Engineer: The target is a DUF6036 domain-containing protein from Nitrososphaerota, possibly a single domain of it, and the binder is a nanobody.

Target sequence: MNSLVNEALQITKELGDVIFIGALATYMHTKNARDSRDIDFVVENSISDEELISKNYHKSTTGKQPWFTPRGFKIDIYTRGIPGVSFDKIIENSKKFAIKNKKEIRVLGLESLIIAKHKAARDQDIEDLKNIAMHRLNQIDWNVVQEITNDEFMTKQIKTDIKFLSK

Starting nanobody: QVQLQESGGGVVGPGGSLRLACAFSGRPVSKYSTAWFRQTPGEERDFVAAITGLFDVTSYGDFVEGRFTITRDNAKNTVNLQMNFLKPEDTADYYCAAEPLNEDELSKVYWGQGTQVTVSS

Predicted complex (target, then binder):
């Protein structure tokens, strides 16, 4: 996980103020996460292929493959909302973490992270939800969850599943 | 698109039992989180029970007091609400609601038309 955090610092330096999601966001909130070599993030303004190439990001020479950082990390770049969380809510709920020497990274907020992973519900998302439930249960703001979902049914279901996973 | 149809409502005396069913058509029940709500004329809708789609975790409104049980039957494509020890204050229209687990459908709540439960002495 330290290599993932170091890469996030480099991406922030190279591409600016991006919002990290997925396993990295889970780690920053819980300090406990599954192993991952993929880095996913949301950008407020899209980044052209030419700009990525100029910063030594690359694809496979055989076609439209995922982007890779100069150090070889696979990345996915999002330019809109994510499952269950609108773009505006991603921005509003995002959180900055200080790393060292006044450097910081910006990640998806805890409540947005929970909603998105609950909605996607893949095996890796369930693992991440379990980490959040076990380490941060009492720090989840359910009013913020409700503001983001705007759906009492969905908020109740997420809360029920998170409490279940915390046991 | 999923469609929900409630059944099993009716008239029963105090202390009696009814079993409501919410039948899913068009989509498998296993792809949804499901809840029961109830409403009396002129009042807000009350949460009765839910079963989550991910882990089949059940929850109940405080007024249920252990008298109701929600279950999912994948083979019959239904969610059922067993209601025991019914009281006059349980008289209401009962609605089932379902929300998709993932992004293969619009993220919205689907509602049935309701079934009336009347508890009278």
């Amino acid at each position: 996980m330290n290599s993932l955090v170091n890469e996030a610092l480099q991406i922030t330096k190279e591409l600016g103020d991006v919002i990290f999601i997925g396993a990295l966001a889970t780690y920053m909130h819980t300090k406990n996460a599954r192993d991952s070599r993929d880095i996913d993030f949301v950008v407020e303004n899209s980044i052209s292929d030419e700009e990525l190439i100029s910063k030594n990001y690359h694809k496979s020479t055989t076609g439209k493959q995922p982007w890779f950082t100069p150090r070889g990390f696979k990345i996915d770049i999002y330019t809109r909302g994510i499952p269950g969380v609108s773009f505006d809510k991603i921005i509003e709920n995002s959180k900055k973490f200080a790393i060292k020497n006044k450097k910081e990274i910006r990640v998806l907020g805890l409540e947005s992270l929970i909603i998105a992973k609950h909605k996607a519900a893949r095996d890796q998302d369930i693992e991440d939800l379990k980490n959040i439930a076990m380490h941060r249960l009492n720090q989840i703001d359910w009013n913020v969850v409700q503001e983001i979902t705007n759906d009492e049914f969905m908020t109740k279901q997420i809360k029920t599943d998170i409490k279940f996973l915390s046991k | 698109q999923v469609q929900l149809q409630e059944s099993g409502g009716g008239v029963v005396g105090p202390g009696g039992s009814l079993r409501l069913a919410c039948a899913f058509s068009g989509r498998p029940v296993s792809k949804y989180s499901t809840a029961w709500f109830r409403q009396t004329p002129g009042e807000e809708r009350d949460f009765v029970a839910a079963i989550t789609g991910l882990f089949d975790v059940t929850s109940y409104g405080d007024f249920v007091e252990g008298r109701f049980t929600i279950t999912r039957d994948n083979a019959k494509n239904t969610v059922n609400l067993q209601m025991n020890f019914l009281k006059p204050e349980d008289t209401a229209d009962y609605y089932c609601a379902a929300e998709p687990l993932n992004e293969d459908e619009l993220s919205k709540v689907y509602w049935g038309q309701g079934t009336q439960v009347t508890v009278s002495s």

Where is the site?

Analyst: On a mostly helical surface, taking in target residues H118 to A121, I126, and parts of the stretch from D151 to L165. Numbering is sequential along each chain, not an antibody scheme. Every structure here is modelled, and every outcome is a prediction from those models rather than a measurement.

Engineer: How do the binder mutations T52→N, F55→Y, L101→I and S107→L alter recognition of the target?

Analyst: Predicted recognition worsens sharply. In CDR2, T52 originally hydrogen-bonds to target D161, and F55 rests against target I126, D161, F164 and L165. In CDR3, S107 hydrogen-bonds to target K119, while L101 is peripheral. The variant cannot be placed reliably, so its new contacts are unknown.

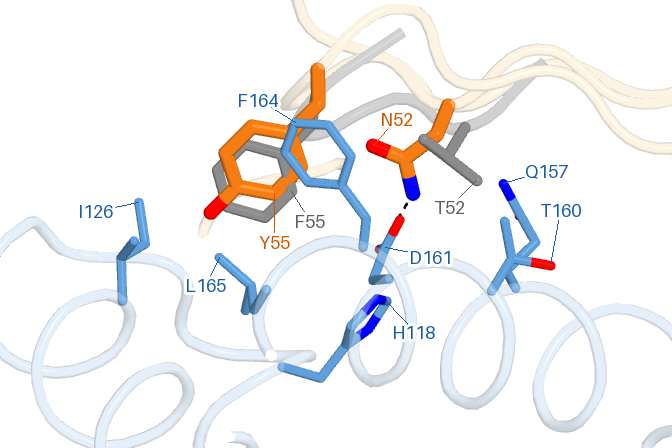
F55→Y and T52→N, with old side chains gray, new ones orange, and target residues including D161 and F164 blue. Each close-up shows one of several predicted models, with close polar atoms joined by dashes; the description keeps to bonds found in a majority of the models.

Engineer: Do L54→V and V109→E weaken or strengthen binding?

Analyst: They greatly weaken predicted binding. Binder L54 lies against target H118 and A121, and V109, in CDR3, against target F153. No dependable pose emerges, but valine may fall short at 54, and a charge may suit the aromatic ring poorly.

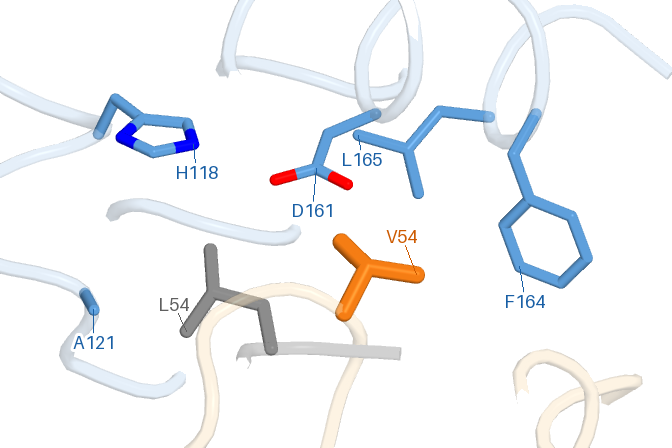
L54→V with target H118 and A121.

Engineer: Is the variant with T34→V and L101→I predicted to bind more strongly?

Analyst: Yes, it appears to bind far more strongly, and becomes the best design so far. Before and after, CDR1 position 34 only grazes target F153, and position 101 only grazes target H118 and K119. These contacts don't explain the gain; better support of the loops is one possibility.

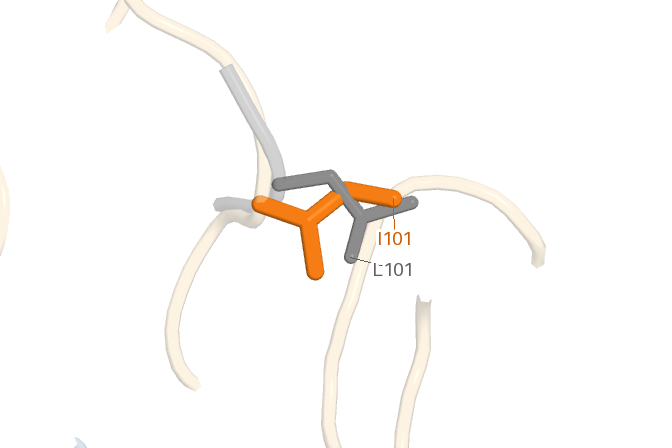
L101→I, with no target residue near enough to draw.

Engineer: Building on that, do T52→Y and I101→T sacrifice binding strength?

Analyst: Yes, much predicted strength is sacrificed, and the pose becomes uncertain. Binder T52 fits against target Q157, T160 and D161, hydrogen-bonding to the last, so tyrosine may be too large. The polar replacement for the peripheral I101 could also contribute.

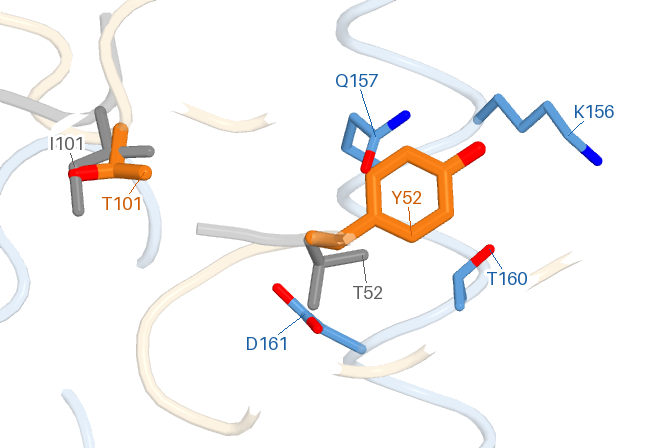
T52→Y and I101→T laid onto the earlier pose, with target Q157, T160 and D161.

Engineer: Do K31→S and S107→V do anything to binding at all?

Analyst: Yes, they weaken it severely in the prediction. Binder K31, in CDR1, has no steady partner, whereas S107 hydrogen-bonds to target K119. Valine lacks a hydroxyl for that bond, a plausible cause, though there is no trustworthy pose to check.

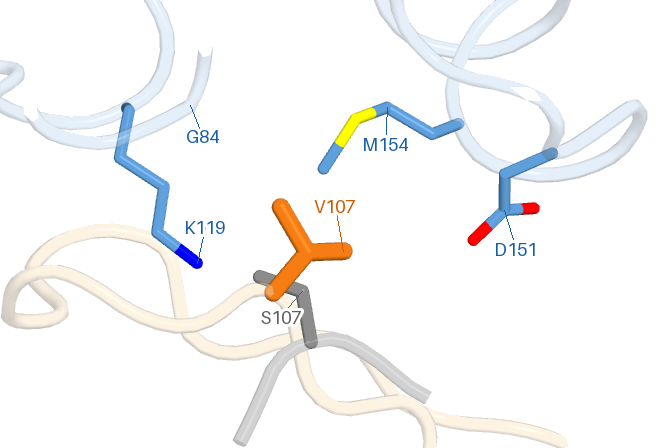
S107→V with target K119, D151 and M154.

Engineer: Is it true that F55→K and E103→H would leave binding unaffected?

Analyst: No, predicted binding would drop steeply. Binder F55 occupies the largely hydrophobic patch around target I126, F164 and L165, while E103, in CDR3, touches target P83 and K119. The new arrangement is unresolved, but lysine probably replaces the ring poorly, even with target D161 nearby.

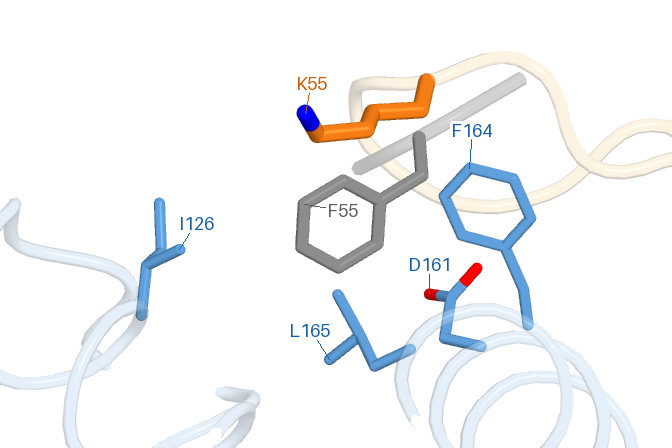
F55→K laid onto the earlier pose, with target I126, D161, F164 and L165.

Engineer: How do S59→D, A98→M, I101→E and S107→Y alter recognition?

Analyst: Modelled recognition worsens greatly. CDR2 position 59, previously marginal, gains a salt bridge to target K156 and a hydrogen bond to target T160. Binder Y107 trades serine's hydrogen bond for packing against target I115, K119, T149, D151 and M154. In CDR3, M98 skims target F153 as alanine does, E101 makes no steady contact, and E103 loses target P83. The added contacts don't explain the decline, though the lost hydrogen bond may matter.

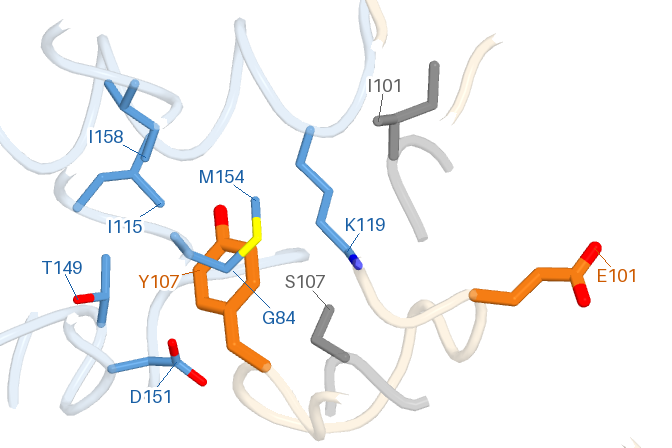
S107→Y and I101→E with target I115, K119, D151 and M154.

Engineer: Do S33→T, T52→K, F55→Y and A98→Y weaken or strengthen binding?

Analyst: They weaken computed binding drastically, leaving no credible pose. Binder S33, in CDR1, sits against target F153 and Q157, with A98 at the edge of that ring, while T52 and F55 both meet target D161. All four replacements are larger, so crowding is a reasonable guess.

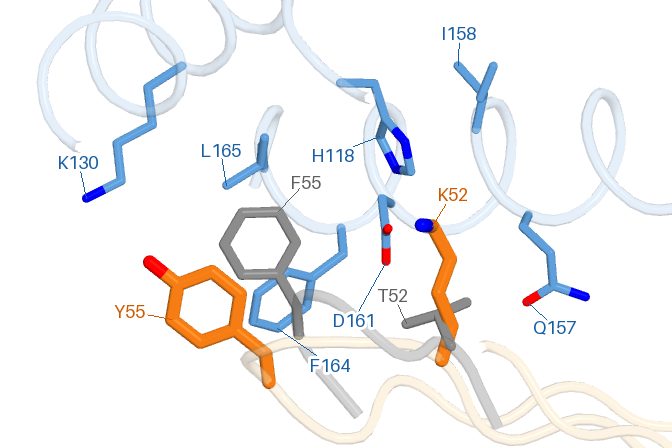
T52→K and F55→Y laid onto the earlier pose, with target Q157, D161 and F164.

Engineer: Is the variant with A35→F and V57→Y predicted to bind more strongly?

Analyst: No, it appears to bind far more weakly. Binder A35, in CDR1, meets target F153, and V57, in CDR2, meets target T160 and F164. Small side chains already reach the target here, so rings may not fit, although their placement is uncertain.

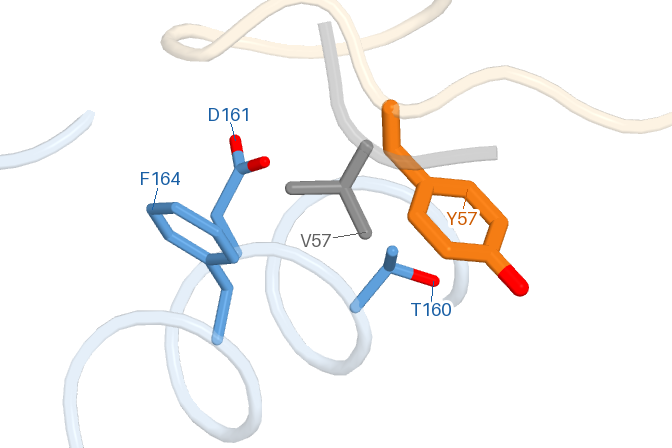
V57→Y with target T160, D161 and F164.

Engineer: Do V34→A and F55→I sacrifice binding strength?

Analyst: Yes, a large loss is expected, with no settled pose. Isoleucine remains hydrophobic but may not cover target I126, F164 and L165 as the flat ring does. Binder V34 hardly reaches target F153, yet trimming it could loosen the nanobody's own packing.

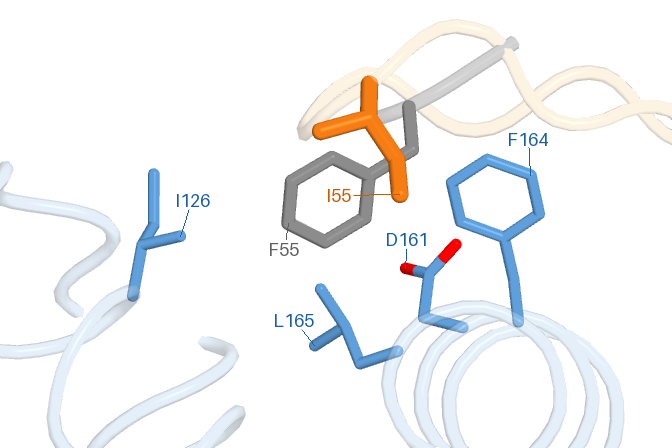
F55→I with target I126, F164 and L165.

Engineer: Do A35→Y and S107→F do anything to binding at all?

Analyst: Yes, they weaken predicted binding greatly. Tyrosine may collide with target F153 where alanine fits, and phenylalanine cannot keep serine's hydrogen bond to target K119. Both are inferences, since the variant's position is unclear.

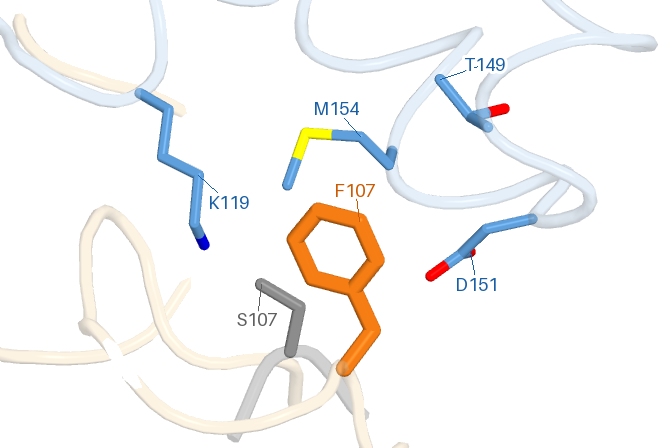
S107→F with target K119, D151 and M154.

Engineer: Is it true that F55→K, V57→M, E99→N and P100→A would leave binding unaffected?

Analyst: No, modelled binding would fall sharply. Binder F55 and V57 both contact target F164. In CDR3, E99 lies against target F153 and M154, near the like-charged D151, and P100 brushes target K119. No reliable complex results; losing the ring at 55 may outweigh any relief of repulsion.

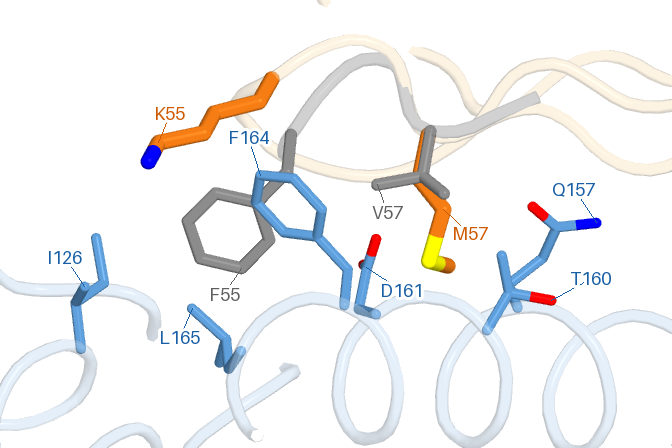
V57→M and F55→K laid onto the earlier pose, with target I126, T160 and F164.

Engineer: How do S33→F, L54→K, F55→W and N102→H alter recognition?

Analyst: Predicted recognition becomes much worse, and the new contacts are undetermined. Binder S33 and F55 gain bulk where they already meet target F153 and F164 respectively, and position 54 gains a charge beside target H118 and A121. Binder N102, in CDR3, scarcely meets target K119. No single mutation can be blamed.

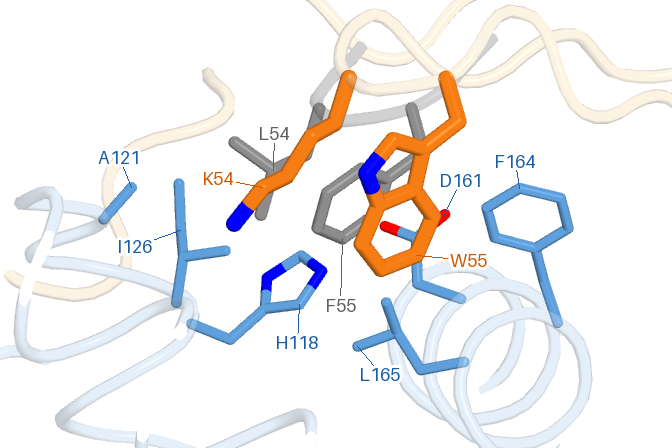
F55→W and L54→K laid onto the earlier pose, with target H118, A121 and F164.

Engineer: Do L54→G and S107→L weaken or strengthen binding?

Analyst: They weaken it heavily in the model, which finds no convincing pose. Glycine removes the side chain touching target H118 and A121 and may loosen CDR2, while leucine at 107 removes the hydroxyl that bonds to target K119.

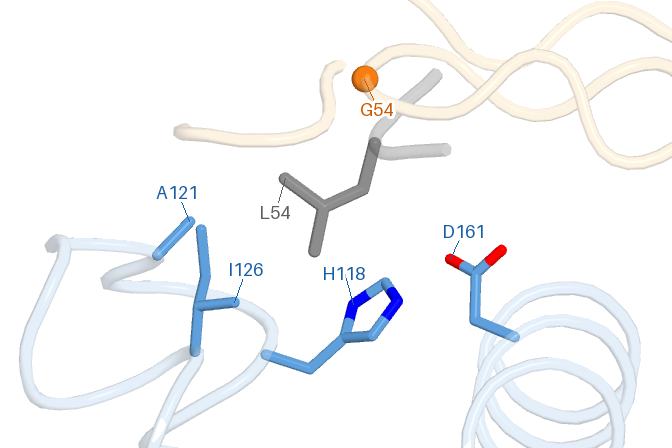
L54→G laid onto the earlier pose, with target H118 and A121.

Engineer: Is the variant with A35→F, S59→Q, A98→P and E99→Q predicted to bind more strongly?

Analyst: No, it appears far weaker. Binder A35 and E99 press against target F153, A98 grazes it, and S59 lightly meets target K156 and T160. Without a firm pose the cause stays open: phenylalanine could crowd the target's ring, or proline could distort the base of CDR3.

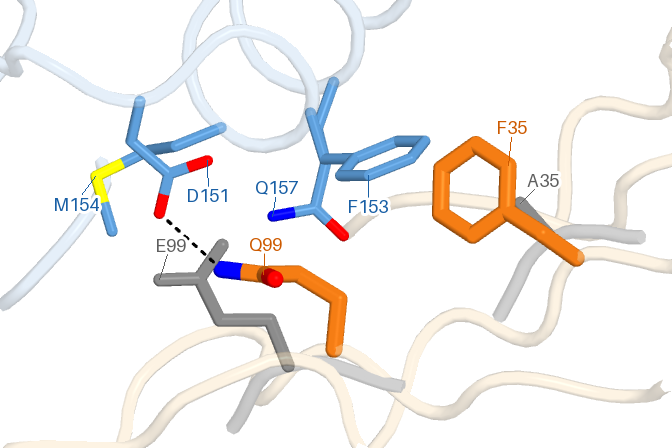
E99→Q and A35→F with target D151, F153 and M154.

Engineer: Do N102→S and E103→P sacrifice binding strength?

Analyst: No, predicted strength improves, making this the best design so far. Binder S102 brushes target K119 as asparagine does, and P103 keeps glutamate's contacts with target P83 and K119. Unchanged contacts don't explain the gain, though proline may stiffen CDR3 in a useful shape.

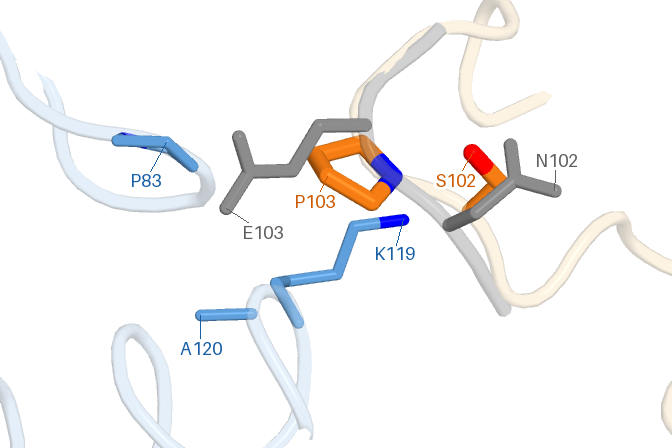
E103→P and N102→S with target P83, K119 and A120.

Engineer: With those kept, do V57→A, E99→Q, S107→T and V109→T do anything to binding at all?

Analyst: Yes, they strengthen predicted binding, and this becomes the best design so far. Binder Q99 replaces a like-charge approach to target D151 with a hydrogen bond, still touching target F153. Binder T107 keeps the bond to target K119 and picks up target M154, which position 99 gives up. Binder A57 retains target T160 and F164, while T109 eases away from target F153. Elsewhere, binder S59 gains packing and a hydrogen bond with target T160, and P103 loses its contacts. Charge relief plausibly helps, but no mutation is isolated, and E99→Q also appears in a much poorer variant.

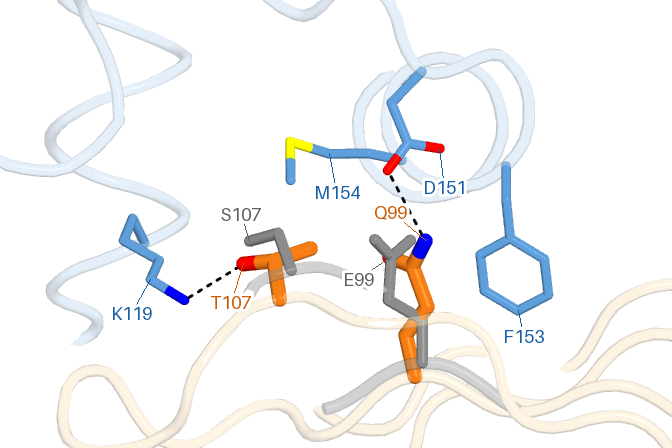
E99→Q and S107→T with target K119, D151, F153 and M154.

Engineer: Is it true that adding L54→F and T109→F would leave binding unaffected?

Analyst: No, computed binding would drop a long way. Binder L54 already fits against target H118 and A121, and T109 just reaches target F153. Either new ring may be too bulky, but the pose is too uncertain to tell.

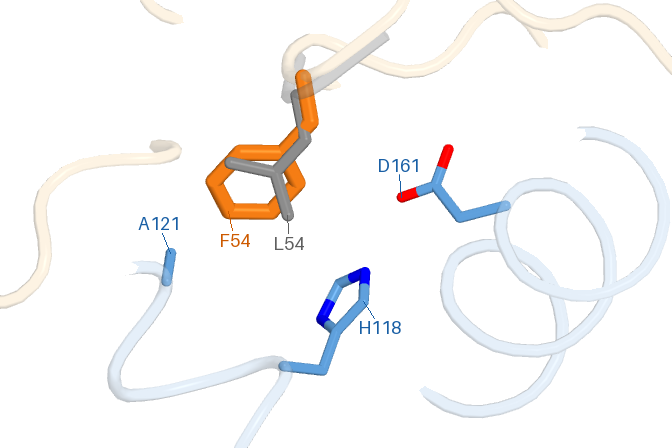
L54→F with target H118, A121 and D161.

Engineer: Which design is best overall?

Analyst: The one carrying T34→V, V57→A, E99→Q, L101→I, N102→S, E103→P, S107→T and V109→T. It is predicted to bind far better than the start, with a confidently modelled interface.

Final sequence: QVQLQESGGGVVGPGGSLRLACAFSGRPVSKYSVAWFRQTPGEERDFVAAITGLFDATSYGDFVEGRFTITRDNAKNTVNLQMNFLKPEDTADYYCAAQPISPDELTKTYWGQGTQVTVSS

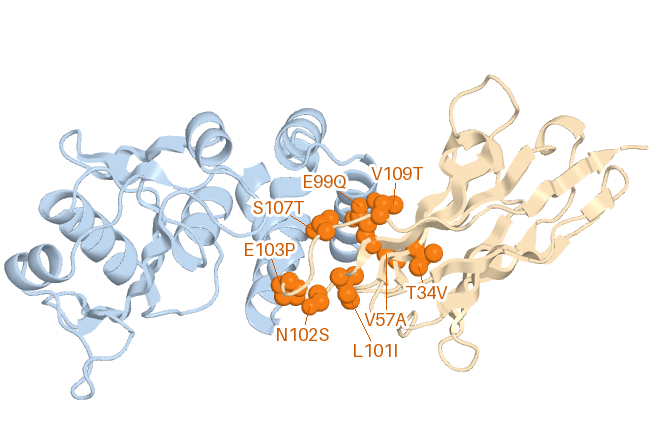
The final complex, with the target pale blue, the binder pale orange, and side chains that differ from the start as orange spheres.

Engineer: What does this target want from a binder?

Analyst: In CDR2, the predictions favor T52 hydrogen-bonding to target D161, L54 against target H118 and A121, and F55 on the hydrophobic patch of target I126, F164 and L165. A small residue at binder position 57 and serine at 59 suit target T160.

Around target F153, they favor the binder's small S33, A35 and A97 alongside framework F37, while framework F47 meets target K156. In CDR3, they favor neutral glutamine at 99 beside target D151, and a small hydroxyl side chain at 107 for target K119. The binder pairs V34 with I101, and S102 with P103, help for reasons their contacts don't reveal.

The predictions disfavor variants that replace binder T52, L54 or F55, put large side chains at 33, 35, 57 or 98, give up the small hydroxyl residue at 107, or place glutamate or phenylalanine at 109. Because every variant combines mutations, each single-position preference remains an inference.